Student: What surface does the binder cover on this target, a bacterial PhoU domain-containing protein?

The target sequence is MKPYIDLPMMADTVQLMLKESLDAFVKEDVAMARKVTKDDQKVDQLLDQIFRELLTYMMQDMRTISRATRVLFISKYLERMADHAVNIAELVIFLVEGKIIRHSKDPQE

The starting binder, an 88-residue minibinder, is DIFDEIIEAAMKGMDDFMKSRLKEIKKKAKTGKNKKELEKMKDEFMKLVELFIKLLRILADDDEDNKEEVKEILDKIDKKIKKLEAAA

The predicted pose of the binder on its target:
């Protein structure tokens, strides 16, 4: 009843995104970087779900407000961590695809 | 609550440190030298992330007073940040 499967799932997703974004950056792995940017959609959906669940709890029982506010605050920091991972992943894609364009010099681009 | 204020300050400080550390990793990677050092920096960063996530889970899943466990993890995080800053 109280355990939010969504929050642990969000935390696991964010941790993996950070690891994969850094691995993708070091290895110049565009496929891994694209996976990171897609996984951000999961984080966004989980944050929205958690927010709506917490609002429902607070409306039903005002004694939950302090704890619900803390969980919401934690969820926002997880989302910021995911944003860092996405920024790294987008940089990987930009740098690697930029190198390919420079070498090809293809006017048909 | 003073305890919540301390936690918020710690999480903001952690977020700022993570942003700064990620900039350092990106800068080091662009020079292209010393891939072993870069992997070490990445591994050290991810260990700090694991501690931070563990803290967040304890704070979120609290059914009882866990202030001692929170203090212990905050101390570990602070020590790890100071060690990383001293090595830089």

Tutor: It covers a mostly helical face. Two binder helices lie across hydrophobic target residues, including L18, L22, F25, I74, Y77, L78 and M81, with the target's charged D12, D23, R70 and R80 alongside. Every structure and outcome here is a computational prediction about the interface, and none is measured.

Student: For the first step, how would you characterise the effect of L38→R on binding?

Tutor: Unfavourable: binding is predicted to suffer. The binder's L38, in its second helix, rests on target V26. Arginine keeps that contact, adds F25, hydrogen-bonds to the backbone of both and forms a salt bridge with target E28. These gains don't explain the decline. The starting design remains the parent sequence, the best so far, on which the next edit is made.

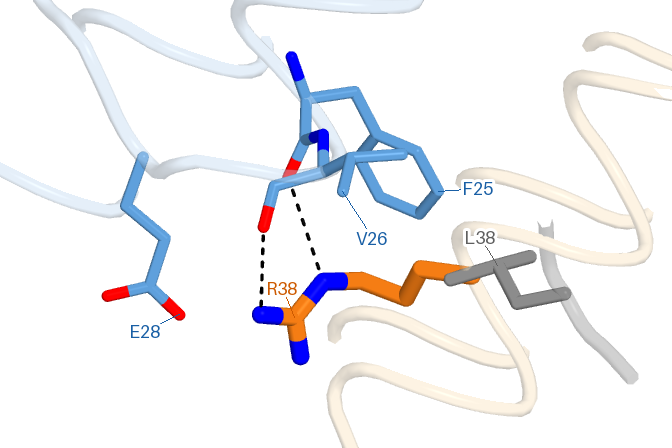
L38→R beside target F25, V26 and E28, with the old side chain gray, the new one orange and target residues blue. Here and below, any dashes link polar atoms that lie close in one sampled model; the text goes by what most predictions agree on, which may be fewer bonds.

Student: Does L56→Q tend to improve or spoil binding?

Tutor: It is predicted to spoil it badly. The binder's L56, in the second helix, sits against target I74 and L78. With glutamine, no reliable bound arrangement emerges, plausibly because a polar amide is a poor match for that greasy patch. Leucine stays.

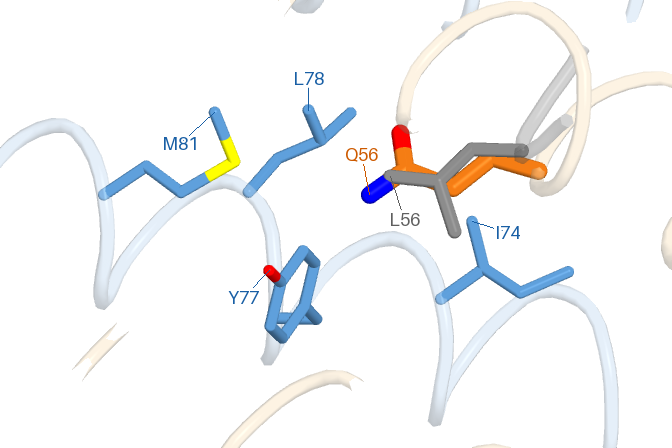
L56→Q with target I74, Y77, L78 and M81.

Student: Rate E8→A + K19→E + L38→F + M46→L: helps, hurts or neutral?

Tutor: Hurts, by prediction. In the binder's first helix, position 8 loses its packing on target F73. Position 19 escapes a like charge, target R80, but now only grazes H84. In the second helix, F38 trades target V26 for F25, while L46 keeps methionine's target partners L18, K19 and L22. Lost packing may matter, but no edit is isolated, and all are dropped.

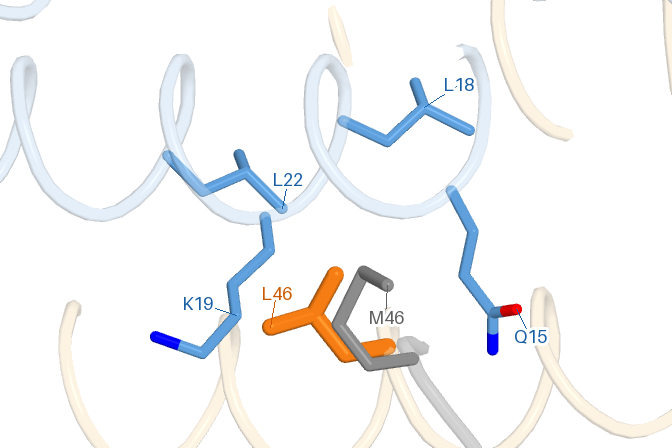
M46→L with target Q15, L18, K19 and L22.

Student: L38→F + K42→E would impair recognition of the target. True?

Tutor: True, recognition is predicted to be impaired, and the complex can't be modelled with confidence. The binder's K42 lies against target L22 and forms a salt bridge with D23. Glutamate would put like charges together, a reasonable suspect, though the loss of leucine's contact with target V26 could contribute. Neither edit is kept.

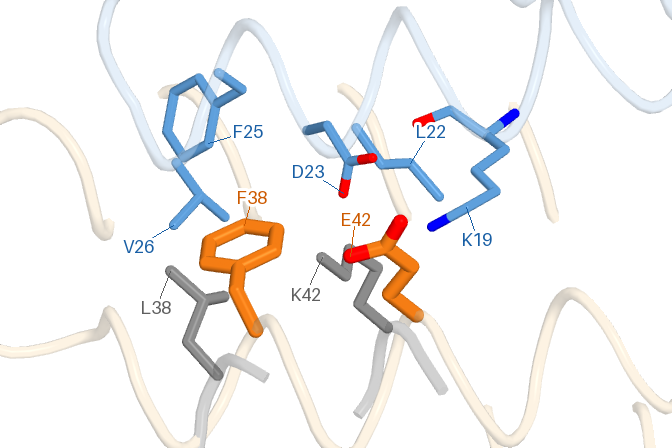
K42→E + L38→F with target K19, L22, D23, F25 and V26.

Student: Would I25→L + R57→K give a stronger or weaker binder?

Tutor: Stronger, in the prediction. Binder position 25 only brushes target L22 and F25 with either side chain. At 57, lysine keeps arginine's salt bridge to target D12 and also leans on A11, as the binder's I53 now does. Closer packing with the charge preserved may be the benefit, though the edits can't be separated. Both enter the parent sequence.

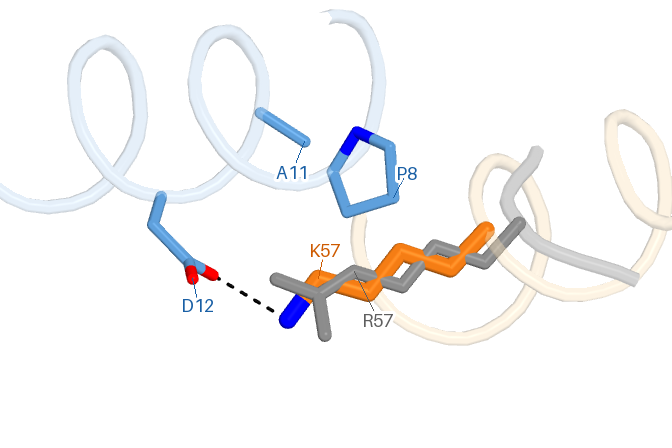
R57→K with target P8, A11 and D12.

Student: Would L22→I + A88→H hurt how the binder sticks?

Tutor: No, it is expected to help. Binder position 22, in the first helix, contacts target H84 and I88 before and after, and the binder's terminal position 88 has no lasting contact either way. Elsewhere, binder L25, A29 and K33 gain target I88, L95 and F25 respectively, which suggests that end of the helix settles differently. Both edits carry forward.

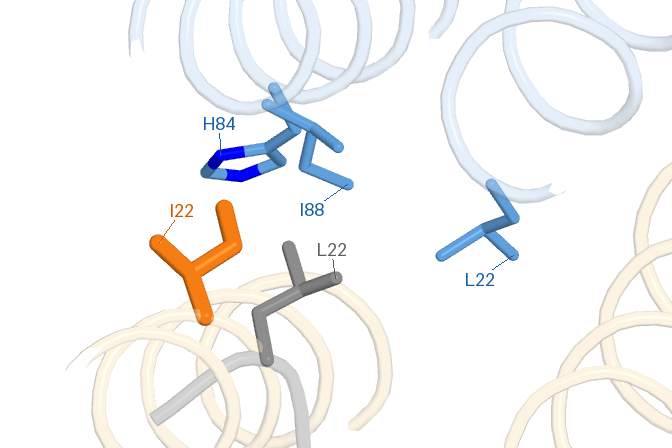
L22→I with target L22, H84 and I88.

Student: What effect does L48→I have on binding?

Tutor: A favourable one, as modelled. Neither side chain at this second-helix position holds a contact with the target. Binder I53 gains target M81, while the new A29 and K33 contacts disappear. An indirect effect through the binder's own packing is possible, but the contacts don't establish a cause. I48 joins the parent sequence.

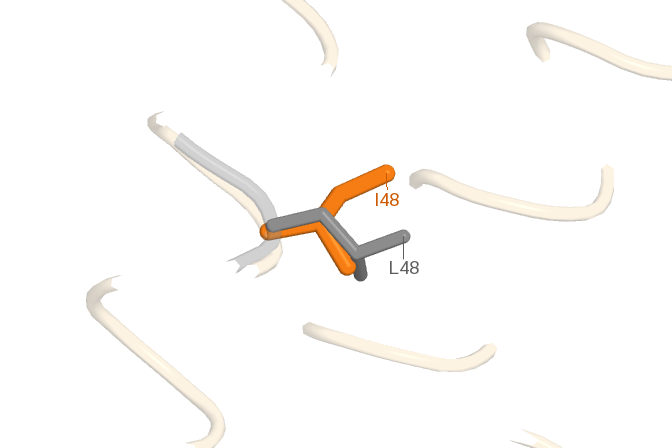
L48→I, with no target residue close enough to be drawn.

Student: Is I7→V + E50→D likely to improve or spoil binding?

Tutor: It seems to do neither in the predictions. The smaller valine at binder position 7 loses isoleucine's contact with target R70. At 50, aspartate hydrogen-bonds to target Q15, which glutamate scarcely reaches. The changes may cancel, or both may matter little. The parent sequence stands.

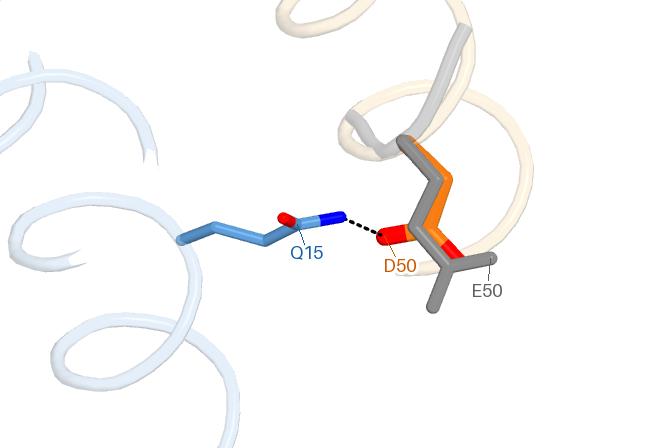
E50→D with target Q15.

Student: How do you rate I7→L + I22→M + L38→K + E50→K?

Tutor: The set is predicted to help. Binder position 7 moves from target R70 to the hydrophobic I74, a natural partner for leucine. M22 keeps target I88 but leaves H84. K38 spans target F25 and V26, where the parent's leucine touches F25, and K50 lies along Q15, a reminder that lysine's long stem can pack too. Binder M11 gains a backbone hydrogen bond with target Y77, M14 packs on that ring, and D1 pairs with R70, although binder D15 loses its hydrogen bond to H84. The credit is shared, and all four are kept.

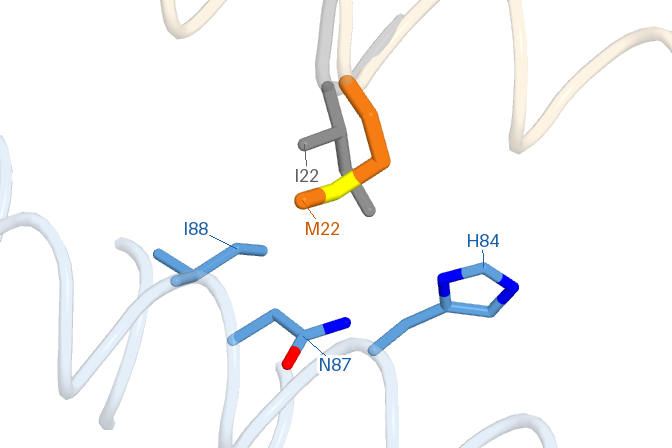
I22→M with target H84, N87 and I88.

Student: I53→V would impair recognition. True or not?

Tutor: Not true; predicted recognition stays about steady. The binder's I53, in the second helix, touches target A11 and M81, and the shorter valine keeps only A11. That reach to M81 appears dispensable here. The parent sequence retains isoleucine.

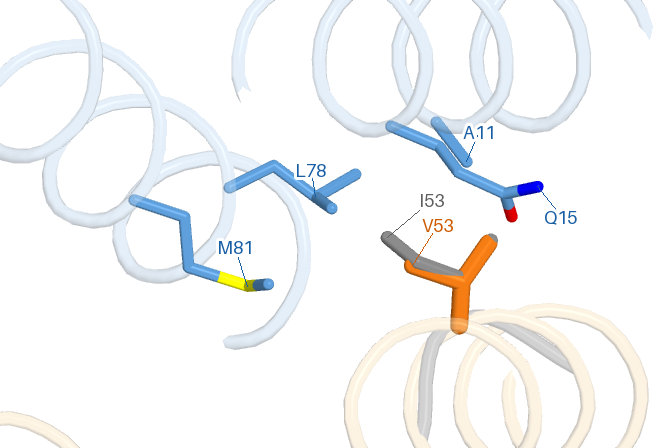
I53→V with target A11, Q15, L78 and M81.

Student: With E39→Q + I53→V, is the binder stronger or weaker?

Tutor: Neither; it is computed to be comparable. Binder position 39 only skims target V26, charged or not, and V53 again gives up target M81. Binder K38 gains a salt bridge with target E28, but K42 nears the like-charged target K19. The charge at 39 seems unimportant, and neither edit is adopted.

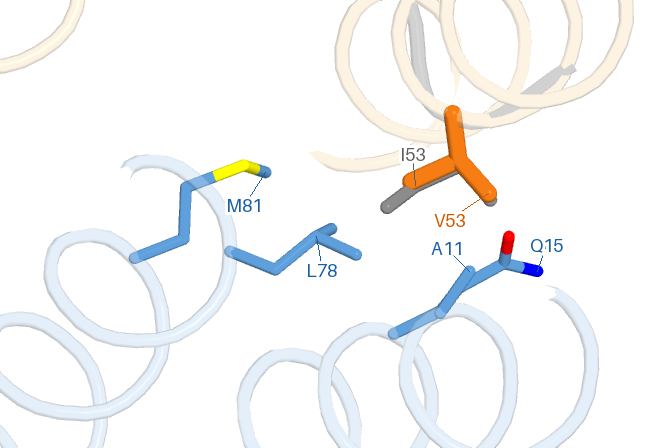
I53→V, made together with E39→Q, beside target A11, Q15, L78 and M81.

Student: Would M18→L + L56→E hurt binding?

Tutor: Yes, it is predicted to hurt severely. Binder L18 keeps methionine's contact with target H84 and adds M81. E56 still lies on target I74 and L78, but burying a carboxylate against hydrocarbon is generally costly. Binder M11 and M14 also lose their hold on target Y77. Given the glutamine result, position 56 is the likelier cause. Both edits are discarded.

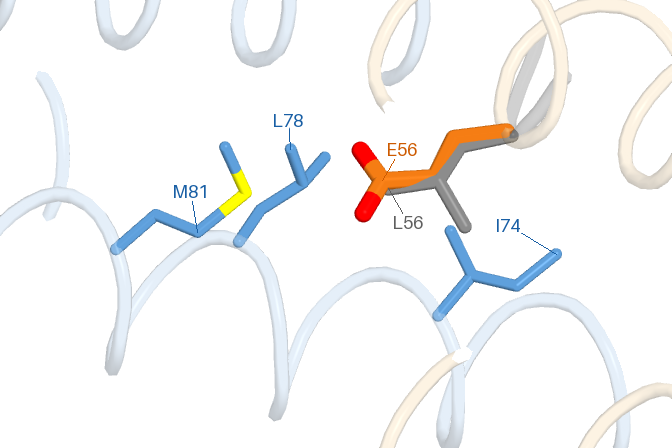
L56→E with target I74, L78 and M81.

Student: How would you characterise F52→L + A60→G?

Tutor: Very unfavourable for predicted binding. The binder's F52 rests on target Y77 and M81, whereas leucine makes no lasting contact. A60, late in the second helix, fits against target L7; glycine only grazes that area and tends to loosen helices. Hydrogen bonds from binder M11 and D15 to target Y77 vanish too. Either edit could be responsible, and neither is kept.

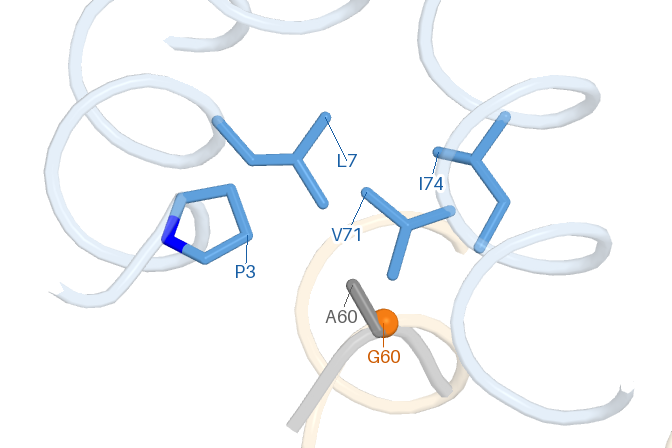
A60→G with target P3, L7, V71 and I74.

Student: Does D1→E + A60→L tend to improve binding or spoil it?

Tutor: It spoils it greatly, according to the prediction. Glutamate at the binder's first position loses aspartate's salt bridge with target R70. L60 extends beyond target L7 to P8, V71 and I74, yet binder M11 and D15 lose hydrogen bonds to target Y77. The bulkier side chain may wedge the binder out of position, though it isn't tested alone. The parent sequence is unchanged.

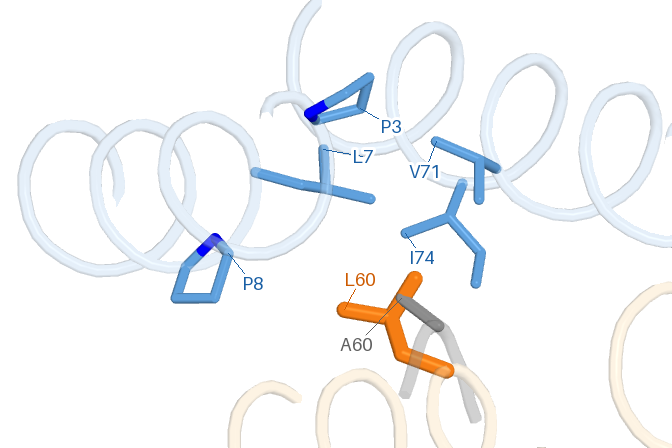
A60→L with target P3, L7, P8, V71 and I74.

Student: Rate M18→L alone: helps, hurts or neutral?

Tutor: Neutral, as computed. Either hydrophobic side chain at this first-helix position packs against target H84. That strengthens the inference that L56→E causes the large decline when the two are paired. Methionine stays.

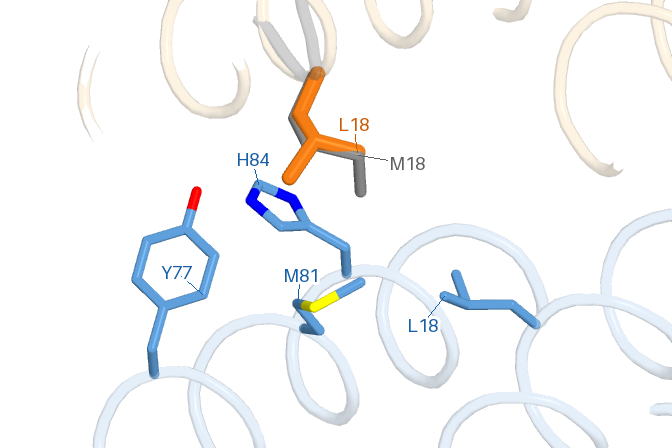
M18→L with target L18, Y77, M81 and H84.

Student: Is it true that D15→L + K57→Y would impair recognition?

Tutor: True, and the predicted impairment is large. The binder's D15 hydrogen-bonds to target Y77 and forms a salt bridge with R80; leucine merely rests against them. Binder Y57 touches target P8 and A11 but gives up lysine's salt bridge with D12. Packing apparently can't replace these polar pairings, though their separate worth is unknown. Both edits are dropped.

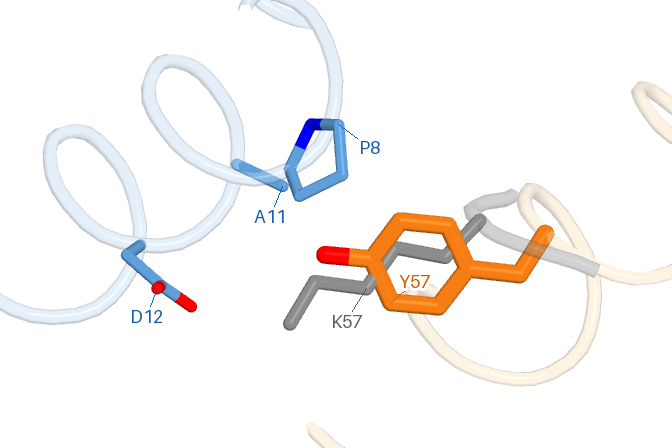
K57→Y with target P8, A11 and D12.

Student: Would you call the binder stronger or weaker after R21→S?

Tutor: Weaker, by prediction. Binder position 21 has no persistent target contact with either residue. Elsewhere, binder D15 loses its packing and a hydrogen bond with target Y77, while other contacts form. Serine favours helices less than arginine does, so the first helix might shift, but the contacts give no direct explanation. Arginine stays.

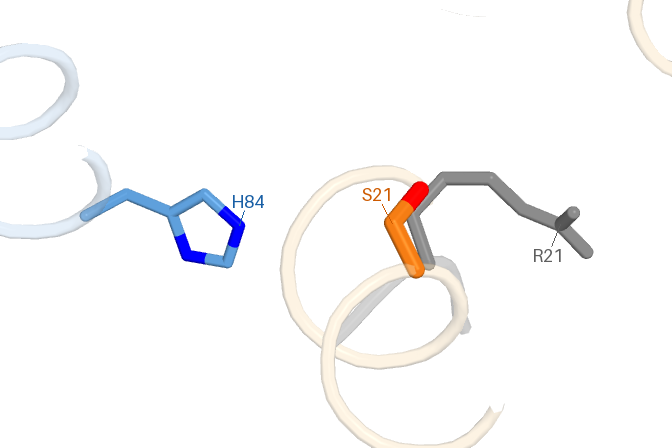
R21→S with target H84.

Student: Would M22→K + E24→A + D61→E + D62→G hurt how it sticks?

Tutor: No, the prediction shows no real effect. Binder position 22 exchanges packing on target I88 for packing and a hydrogen bond with H84, while position 24 stays out of contact. Binder E61 reaches target Y4, where aspartate only brushes P3 and R67. In the following loop, G62 loses aspartate's salt bridges with target R67 and R70. Gains may offset losses, and the parent sequence stands.

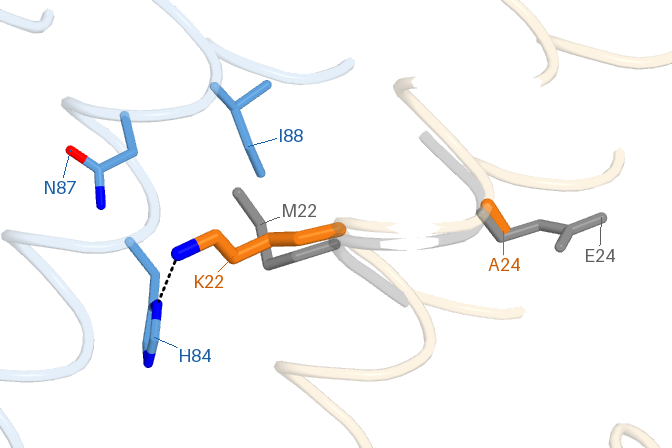
M22→K + E24→A with target H84, N87 and I88.

Student: What is the effect of K35→R + L56→I on binding?

Tutor: Unfavourable, as predicted. The binder's K35 packs on target V26, while arginine only skims V26 and K27. Binder I56 still meets target I74 and L78, but I53 loses M81, and D15 shifts a hydrogen bond from Y77 to H84. Side-chain shape may matter at 56 as well as greasiness, although the edit at 35 could account for the decline. Neither is kept.

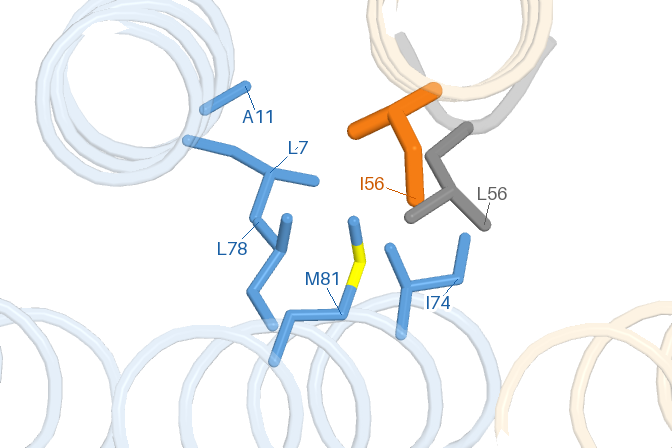
L56→I with target L7, A11, I74, L78 and M81.

Student: Which design comes out best overall?

Tutor: The parent sequence from the ninth step. Relative to the start, it carries I7→L + L22→M + I25→L + L38→K + L48→I + E50→K + R57→K + A88→H. Its predicted binding is far better, and its interface is modelled with confidence.

Its sequence is DIFDEILEAAMKGMDDFMKSRMKELKKKAKTGKNKKEKEKMKDEFMKIVKLFIKLLKILADDDEDNKEEVKEILDKIDKKIKKLEAAH

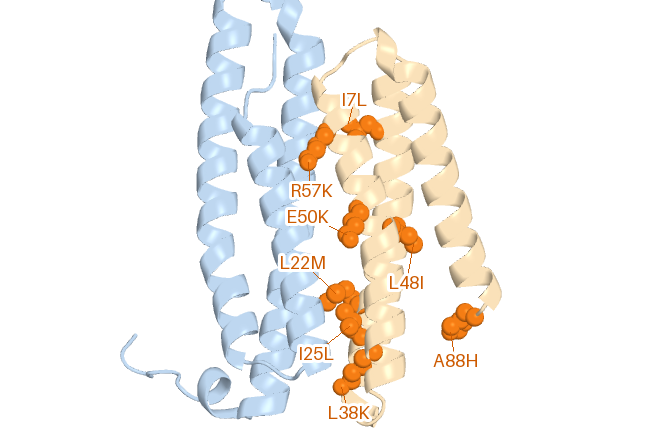
The whole final complex, with the target pale blue, the binder pale orange and side chains that differ from the start as orange spheres.

Student: So what does this target want from a binder?

Tutor: The predictions favour a hydrophobic centre. The clearest case is leucine at binder position 56, against target I74 and L78. The best design also has an aromatic F52 on target Y77 and M81, a small A60 against target L7, and binder F45, M46 and V49 covering target L18.

Around that centre, they favour matched charges: binder D15 with target R80, binder K42 with target D23, and binder K57 with target D12. Hydrogen bonds from binder M11 and D15 to target Y77 also look worth preserving, since their loss repeatedly accompanies poorer outcomes. Much of this evidence comes from combined edits, so the individual preferences are tentative.

Binder positions 18 and 53 tolerate the similar hydrophobic residues tried, while 21 and 48 matter without steadily touching the target. The predictions argue against polar or charged side chains at 56 and, less certainly, against shrinking 52, resizing 60 or removing the paired charges. Extra contacts alone are no guide, as arginine at 38 adds them and still lowers predicted binding.